Substitutions in an antibody Fv against a DUF4160 protein

The target is a bacterial DUF4160 domain-containing protein: MPKLFEYLGIIIMFYSNEHEPIHVHGKFQGMESKAELIIIDGKLVDILIKEVRGKRPLEPAKQKDFKEFVAAFSDQIIQRWIDYFVYHKSITCIHIEGRVKR

The starting Fv, with each chain numbered sequentially, is: VH: EVQLVQSGAEVKKPGESLKISCKGSGYDFKYFLIGWVRQMPGKGLEWMGMIFPNGGDTRYSPSFQGQVTISADKSITTAYLQWSSLKASDTAMYYCARIDVGGSELIVDPWGQGTLVTVSS VL: DIVMTQTPLSSPVTLGQPASISCRSSQSLYTGRGGNQLSWLQQRPGQPPRLLIYKVSNRFSGVPDRFSGSGAGTDFTLKISRVEAEDVGVYYCMQLGFGPYTFGGGTKVEIK

A model of the two together, with the target as the first chain:
Amino acid sequence: MPKLFEYLGIIIMFYSNEHEPIHVHGKFQGMESKAELIIIDGKLVDILIKEVRGKRPLEPAKQKDFKEFVAAFSDQIIQRWIDYFVYHKSITCIHIEGRVKR
Amino acid sequence: EVQLVQSGAEVKKPGESLKISCKGSGYDFKYFLIGWVRQMPGKGLEWMGMIFPNGGDTRYSPSFQGQVTISADKSITTAYLQWSSLKASDTAMYYCARIDVGGSELIVDPWGQGTLVTVSS
Amino acid sequence: DIVMTQTPLSSPVTLGQPASISCRSSQSLYTGRGGNQLSWLQQRPGQPPRLLIYKVSNRFSGVPDRFSGSGAGTDFTLKISRVEAEDVGVYYCMQLGFGPYTFGGGTKVEIK
């Protein structure tokens, strides 16, 4: 599955599945968490952090970094979801320098 | 209320250009696909193509690639279907439809009311 | 492109009796985006299409429970348990698992 971003050592990527809603995985040193983007009438109304079956979740500090990134980059994540799963476009990973602003 | 409102009926001659519109309201326009569907007189539905207004990316059905241009202006929440040179065979009803792709279920709703395009000498 | 084949082409039905419409895809929709992305549309005379059923069996908001969908892979069915006068129109299946999206040829439901 394509890597979307690298942020503070976290690899943010899509997984192939029939899963709803739009989601990304954050991977760091063998640990992994999932962020589900809850969109109602085209509006992002929540980001739910969930465990991935069979994986240790990200440690609290990294999980906070992951959630903050997903919130800040939600428009680009949604666009890339469409590009990859609907338009079947290749995705180039973007390395993000520094901390995102809230 | 979520709505798609299309521009009015058109009567044109072969060779003329045309741009018809589909204005969305009641939702965040840029995050839903807009598809265009042709229905020739007395015939079934044909998928023409679609646009994702957020990035402006388009995808066309092969039989319509190069025949029409699909575009959108998200600042006025409007999608467009455009011909540079109409043919008599372009006479049809044209529908726009919204596609929700944010979940695992793709939902095609609502549909515009249709724009009748008549091309004749 | 995935060809969607509907049968019958026309379905005259006595009021209150059931109707059944079949849709077959040229390729399995099971492996398409989201799995089995098959929708049913209704087009009443002189009106735009409207969504009845999405992802095989989910009734869209406001659709009466006499409409039901079933199937998987290549074979899909729309059933109307008791046809009413307002159900007259043309019904289309539409696949959204593979681009370009494609429609069945339509089934005309009419009261005899």
């Amino acid at each position: 599955m394509p890597k979307l971003f690298e942020y503070l050592g976290i690899i943010i990527m899509f997984y192939s599945n029939e899963h709803e809603p739009i989601h990304v995985h954050g991977k760091f040193q063998g640990m992994e968490s999932k962020a589900e983007l809850i969109i109602i009438d085209g509006k992002l109304v929540d980001i739910l952090i969930k465990e991935v079956r069979g994986k240790r979740p990200l440690e609290p500090a990294k999980q906070k970094d992951f959630k903050e990134f997903v919130a800040a980059f939600s428009d680009q994540i949604i666009q890339r979801w469409i590009d990859y799963f609907v338009y079947h476009k290749s995705i180039t990973c973007i390395h993000i320098e520094g901390r995102v602003k809230r | 209320e979520v709505q798609l409102v299309q521009s009015g009926a058109e009567v044109k001659k072969p060779g003329e250009s045309l741009k018809i519109s589909c204005k969305g309201s009641g939702y965040d326009f840029k995050y839903f696909l807009i598809g265009w569907v042709r229905q020739m007189p007395g015939k079934g539905l044909e998928w023409m193509g679609m646009i994702f207004p957020n990035g402006g990316d388009t995808r066309y059905s092969p039989s319509f690639q190069g025949q029409v241009t699909i575009s959108a202006d998200k600042s006025i929440t409007t999608a467009y279907l455009q011909w540079s040179s109409l043919k008599a065979s372009d006479t049809a009803m044209y529908y726009c439809a919204r596609i929700d792709v944010g979940g695992s279920e793709l939902i095609v709703d609502p549909w515009g009311q249709g724009t009748l395009v008549t091309v004749s000498s | 492109d995935i060809v969607m084949t509907q049968t019958p082409l026309s379905s005259p039905v006595t009021l209150g009796q059931p109707a059944s419409i079949s849709c077959r895809s040229s390729q399995s929709l099971y492996t398409g985006r989201g799995g089995n992305q098959l929708s049913w549309l209704q087009q009443r005379p002189g009106q735009p299409p409207r969504l009845l059923i999405y992802k095989v069996s989910n009734r869209f908001s406001g659709v009466p429970d006499r409409f039901s969908g079933s199937g998987a892979g290549t074979d899909f069915t729309l059933k109307i348990s008791r046809v009413e006068a307002e159900d007259v129109g043309v019904y289309y299946c539409m696949q959204l698992g593979f681009g370009p999206y494609t429609f069945g040829g339509g089934t005309k439901v009419e009261i005899k």

All structures here are computed rather than measured, as is every judgment of whether a substitution helps, harms or preserves binding.

The first variant puts valine in place of heavy Asp28 in CDR-H1 and serine in place of light Tyr101 in CDR-L3. Predicted binding is weaker. Originally, Asp28 makes a main-chain hydrogen bond with target Asp41 and rests against target Gly42, while Tyr101 grazes target Val86. The variant cannot be placed reliably on the target, so its contacts offer no explanation. The starting design remains the incumbent.

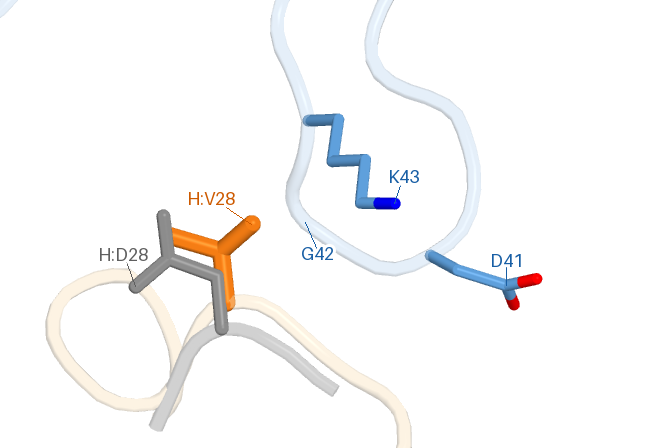
Valine in place of heavy Asp28 near target Asp41, Gly42 and Lys43, with the old side chain gray, the new one orange and target residues blue. Throughout, dashed lines are the polar contacts of just the one model drawn; the description keeps to bonds found in a majority of the models.

With serine in place of heavy Asp57 in CDR-H2, computed binding goes up. The aspartate forms a salt bridge with target Lys89 but also sits near the negative charge of target Asp83. Serine has neither interaction, yet still hydrogen-bonds to target Gln79 and Tyr87 and lies against that tyrosine. Shedding the repulsion while keeping this fit may outweigh the lost salt bridge. Ser57 is carried forward.

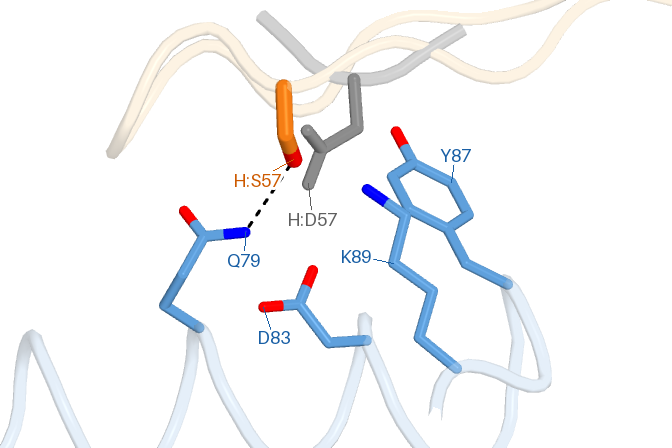
Serine in place of heavy Asp57, with target Gln79, Asp83, Tyr87 and Lys89.

Tyrosine in place of heavy Phe52 in CDR-H2, together with serine in place of light Gly35 in CDR-L1, leaves predicted binding essentially unchanged. The new ring still covers target Gln79 and Ile82, though it no longer meets Ile78, and its hydroxyl finds no partner on the target. Light Gly35 only brushes target Glu18, and serine makes no lasting contact there. Neither substitution is kept.

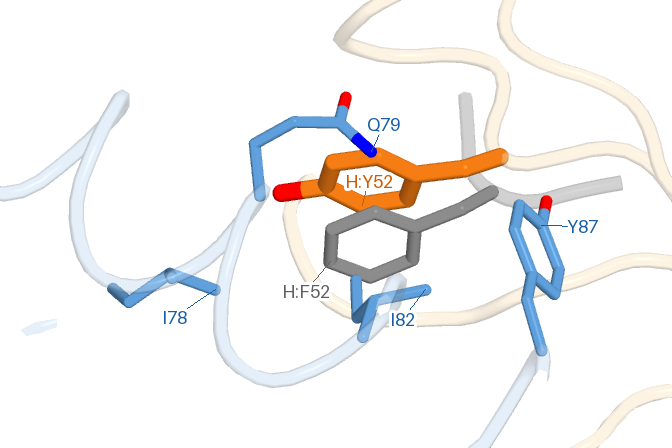
Tyrosine in place of heavy Phe52, with target Ile78, Gln79, Ile82 and Tyr87.

Next come isoleucine in place of heavy Phe32 in CDR-H1 and glycine in place of heavy Ser104 in CDR-H3. Predicted binding is much stronger. Isoleucine sits against target Asp41 and Gly42 as phenylalanine did, while glycine trades serine's contact with target His19 for a faint touch on Glu20 and Pro21. Around them, heavy Tyr27 reaches target Asp41, heavy Arg98 forms a salt bridge with it, and heavy Leu33 takes over from heavy Val101 against target Ile82. The smaller side chains may let both loops settle more comfortably, but their contributions cannot be separated. Both join the incumbent.

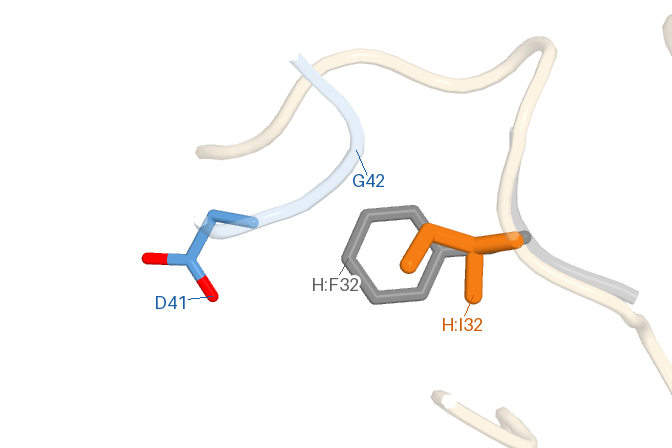
Isoleucine in place of heavy Phe32, with target Asp41 and Gly42.

The predicted effect of isoleucine in place of heavy Val101 in CDR-H3 is neutral. Valine leans on target Trp81, and the longer isoleucine also reaches target Ile22 and Ile82. This nonpolar patch suits either residue, and the contacts do not explain why covering more of it brings no benefit. Valine stays.

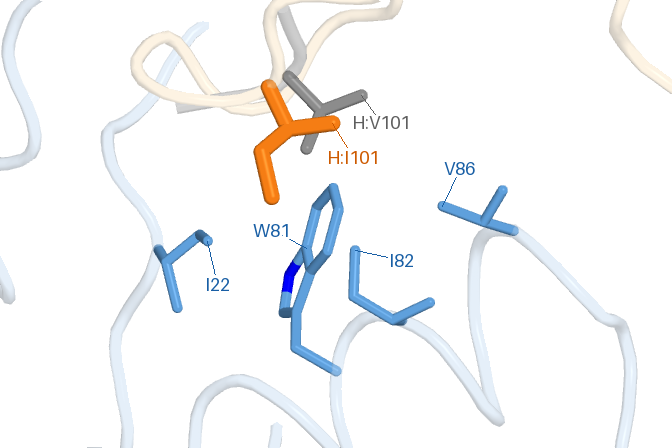
Isoleucine in place of heavy Val101, with target Ile22, Trp81, Ile82 and Val86.

Computed binding holds steady with serine in place of heavy Asp28. Serine preserves the main-chain bond to target Asp41 and the contact with Gly42 and Lys43, and adds a hydrogen bond to the Gly42 backbone. However, heavy Ile32 leaves this target loop and heavy Lys30 loses its salt bridge with target Asp75, so gains and losses may cancel. The incumbent keeps Asp28.

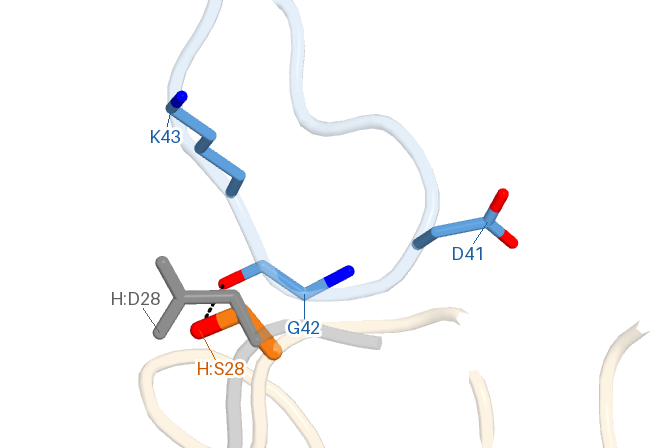
Serine in place of heavy Asp28, with target Asp41, Gly42 and Lys43.

A variant with tyrosine in place of heavy Asp28 and glutamine in place of heavy Tyr31, both in CDR-H1, is far less likely to bind, by the model. Tyr28 touches only target Lys43, giving up the main-chain bond to Asp41, and heavy Tyr27 and Ile32 also lose that target aspartate. Gln31 retains the hydrogen bond to target Asp75 and the contact with Gly42 and Ile78, and even adds a main-chain bond to Gly42, but it offers no broad aromatic face. The cost could come from the looser hold on Asp41, the missing ring at 31, or both. The pair is dropped.

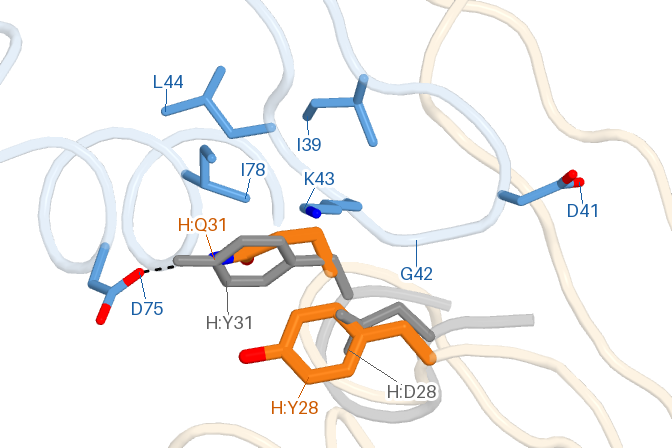
Glutamine in place of heavy Tyr31 and tyrosine in place of heavy Asp28, with target residues including Asp41, Gly42, Lys43, Asp75 and Ile78.

Pairing tyrosine in place of heavy Phe52 with asparagine in place of light Phe98 in CDR-L3 leaves predicted binding about the same. Tyr52 again holds target Gln79 and Ile82 without Ile78, while heavy Asn54, Gly55 and Ser57 lose their hydrogen bonds to Gln79. Asn98 skims target His88, where phenylalanine had no consistent contact, and light Arg33 gains a bond to the backbone of target Lys89. The polar network around Gln79 seems able to loosen at little net cost. The incumbent stands.

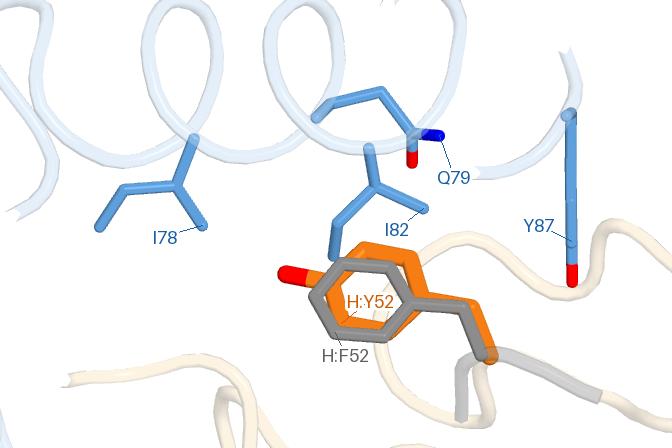
Tyrosine in place of heavy Phe52, beside target Ile78, Gln79, Ile82 and Tyr87.

Serine in place of heavy Arg59 in CDR-H2 has no appreciable predicted effect. Arginine lies along target Tyr87 and hydrogen-bonds to its backbone, whereas serine keeps the contact without the bond. Neither that bond nor the positive charge appears essential. Arg59 is retained.

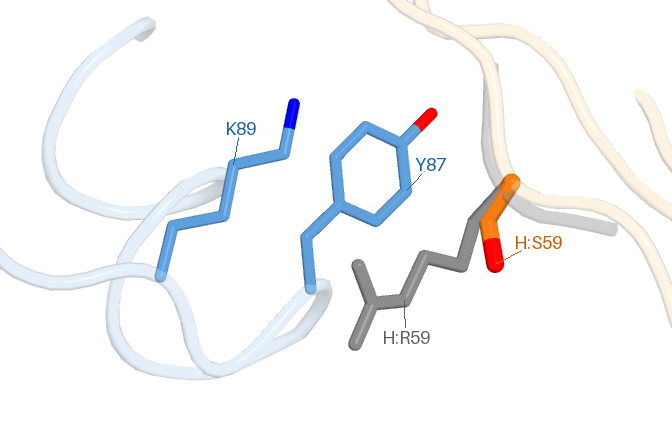
Serine in place of heavy Arg59, with target Tyr87 and Lys89.

With aspartate in place of heavy Ser57 and leucine in place of light Gly34 in CDR-L1, predicted binding is improved. Aspartate restores both the salt bridge with target Lys89 and the like charge beside Asp83. Light Gly34 scarcely reached target Glu18, but leucine nestles against target Trp81 and Phe85, aromatic surfaces well suited to a nonpolar side chain. Heavy Gly104 also gains a main-chain bond with target Glu20, and heavy Glu105 bonds to target His19, although heavy Lys30 loses its salt bridge. Since aspartate earlier fared worse than serine, the new hydrophobic contact is a plausible explanation, but leucine is not tested alone. Both substitutions are carried forward.

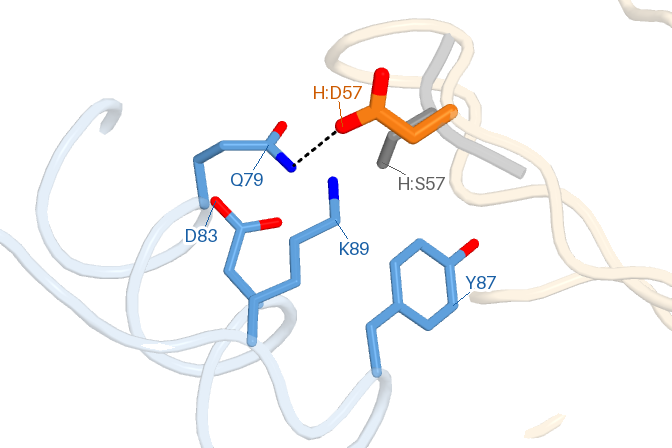
Aspartate in place of heavy Ser57, with target Gln79, Asp83, Tyr87 and Lys89.

Threonine in place of heavy Asp57 leaves computed binding level. It keeps the hydrogen bonds to target Gln79 and Tyr87 and removes both charge interactions, as serine did. Unlike serine, it no longer rests against Tyr87, which may be why removing the charge brings no gain here, though the surrounding design has also changed. Asp57 stays.

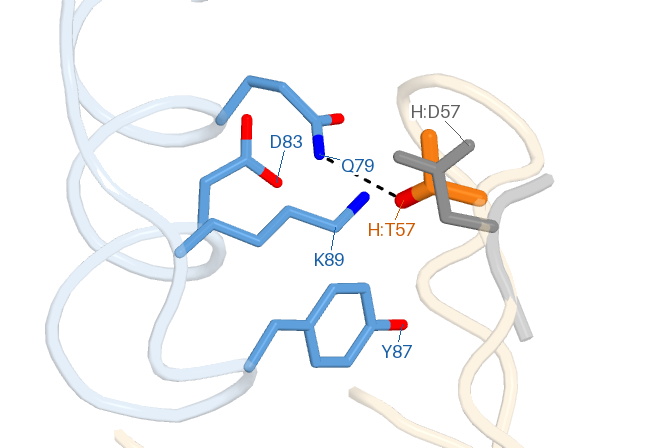
Threonine in place of heavy Asp57, with target Gln79, Asp83, Tyr87 and Lys89.

Another variant has histidine in place of heavy Gly104 and glutamate in place of light Leu34. Computed binding goes down sharply. Histidine spreads across target Ser16, Asn17, Glu18, Trp81 and Phe85 and bonds to the Asn17 backbone, but glycine's main-chain bond with Glu20 is gone. Glutamate keeps target Phe85 and loses Trp81, which heavy Val101 also leaves. A bulky histidine may crowd its neighbors off the tryptophan, and a carboxylate is a poor match for an aromatic patch. Either could be responsible, and neither is kept.

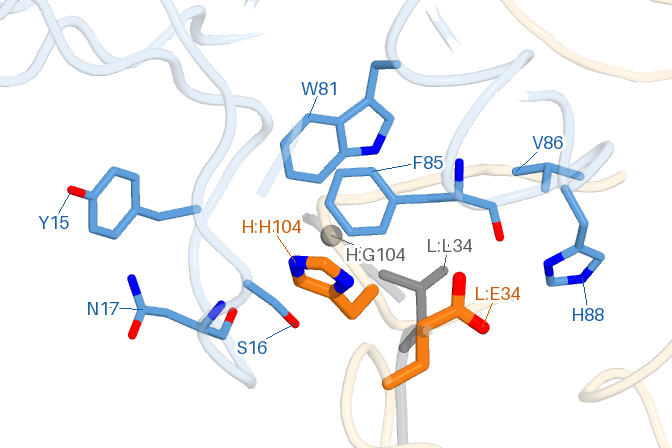
Histidine in place of heavy Gly104 and glutamate in place of light Leu34, with target residues including Ser16, Asn17, Trp81 and Phe85.

Tyrosine in place of heavy Gly103 in CDR-H3, combined with serine in place of light Phe98, makes the Fv about as likely to bind, by the model. Glycine only grazes target His19 to Pro21. Tyrosine bonds to target Glu20 through its main chain, and its ring adds no contact. Light position 98 stays at the fringe of target His88 with either residue. The incumbent is unchanged.

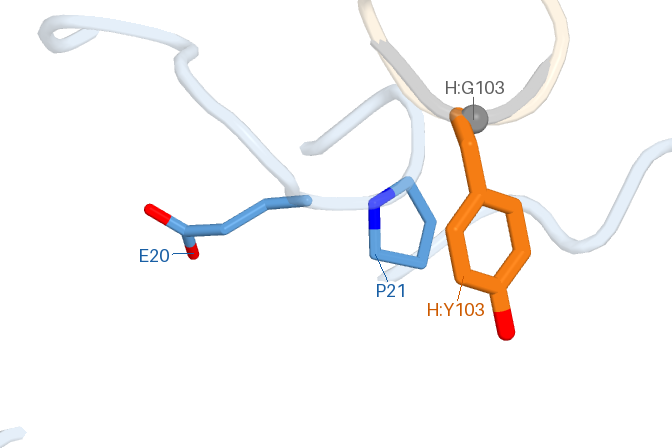
Tyrosine in place of heavy Gly103, with target Glu20 and Pro21.

On its own, tyrosine in place of heavy Phe52 has a neutral predicted effect. Both residues lie against target Gln79 and Ile82 and keep a backbone hydrogen bond with Tyr87. Heavy Asn54 and Gly55 lose their bonds to target Gln79 and heavy Gly104 its bond to target Glu20, while heavy Lys30 and Tyr31 gain contacts. The shared ring apparently does the work at this position, and Phe52 remains.

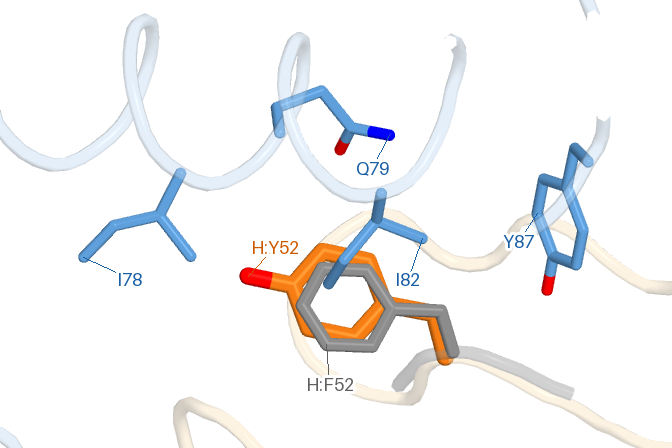
Tyrosine in place of heavy Phe52, near target Ile78, Gln79, Ile82 and Tyr87.

With asparagine in place of heavy Tyr27 in CDR-H1, predicted binding is effectively unchanged. The shorter side chain hardly reaches target Asp41, where tyrosine rested, and heavy Ile32 slips off that loop. Heavy Val2 now meets Asp41 and heavy Tyr31 bonds to the backbone of target Gly42, which may compensate. Tyr27 is kept.

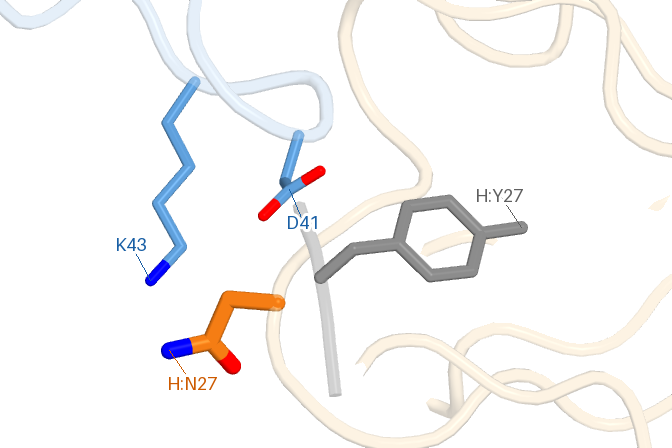
Asparagine in place of heavy Tyr27, with target Asp41 and Lys43.

The best design overall has isoleucine in place of heavy Phe32, glycine in place of heavy Ser104 and leucine in place of light Gly34, with heavy position 57 back at its original aspartate. Its predicted binding is much stronger than that of the start, and its interface is modelled with confidence.

Its sequence is: VH: EVQLVQSGAEVKKPGESLKISCKGSGYDFKYILIGWVRQMPGKGLEWMGMIFPNGGDTRYSPSFQGQVTISADKSITTAYLQWSSLKASDTAMYYCARIDVGGGELIVDPWGQGTLVTVSS VL: DIVMTQTPLSSPVTLGQPASISCRSSQSLYTGRLGNQLSWLQQRPGQPPRLLIYKVSNRFSGVPDRFSGSGAGTDFTLKISRVEAEDVGVYYCMQLGFGPYTFGGGTKVEIK

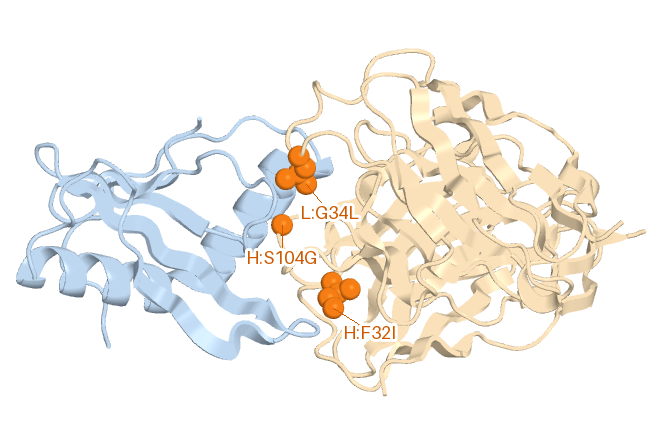
The whole final complex, with the target pale blue, the binder pale orange and side chains that differ from the start as orange spheres.

Against this target, the predictions favor nonpolar side chains along the helix from Ile78 to Tyr87. Aromatic residues at heavy 31 and 52 cover target Ile78 and Ile82, and heavy Leu33 and Met50 meet target Tyr87. Valine or isoleucine at heavy 101 lies on target Trp81, and leucine at light 34 spans Trp81 and Phe85. At heavy 57, a short polar residue keeps the hydrogen bond to target Gln79 and need not be charged.

At the flanking target loops, the favored designs use compact residues and main-chain hydrogen bonds. Aspartate or serine at heavy 28 holds target Asp41, with a salt bridge from heavy Arg98 alongside. Isoleucine at heavy 32 and glycine at heavy 104, the latter beside target Glu20, are favored as a pair. Heavy 27, 59 and 103 and light 35 and 98 tolerate the substitutions tried.

The combinations to avoid, by the model, are heavy Val28 with light Ser101 and, above all, heavy Tyr28 with heavy Gln31, and heavy His104 with light Glu34. Both of the latter pairs make new contacts while loosening the hold on target Asp41 or Trp81, which suggests protecting those two sites before reaching for more surface.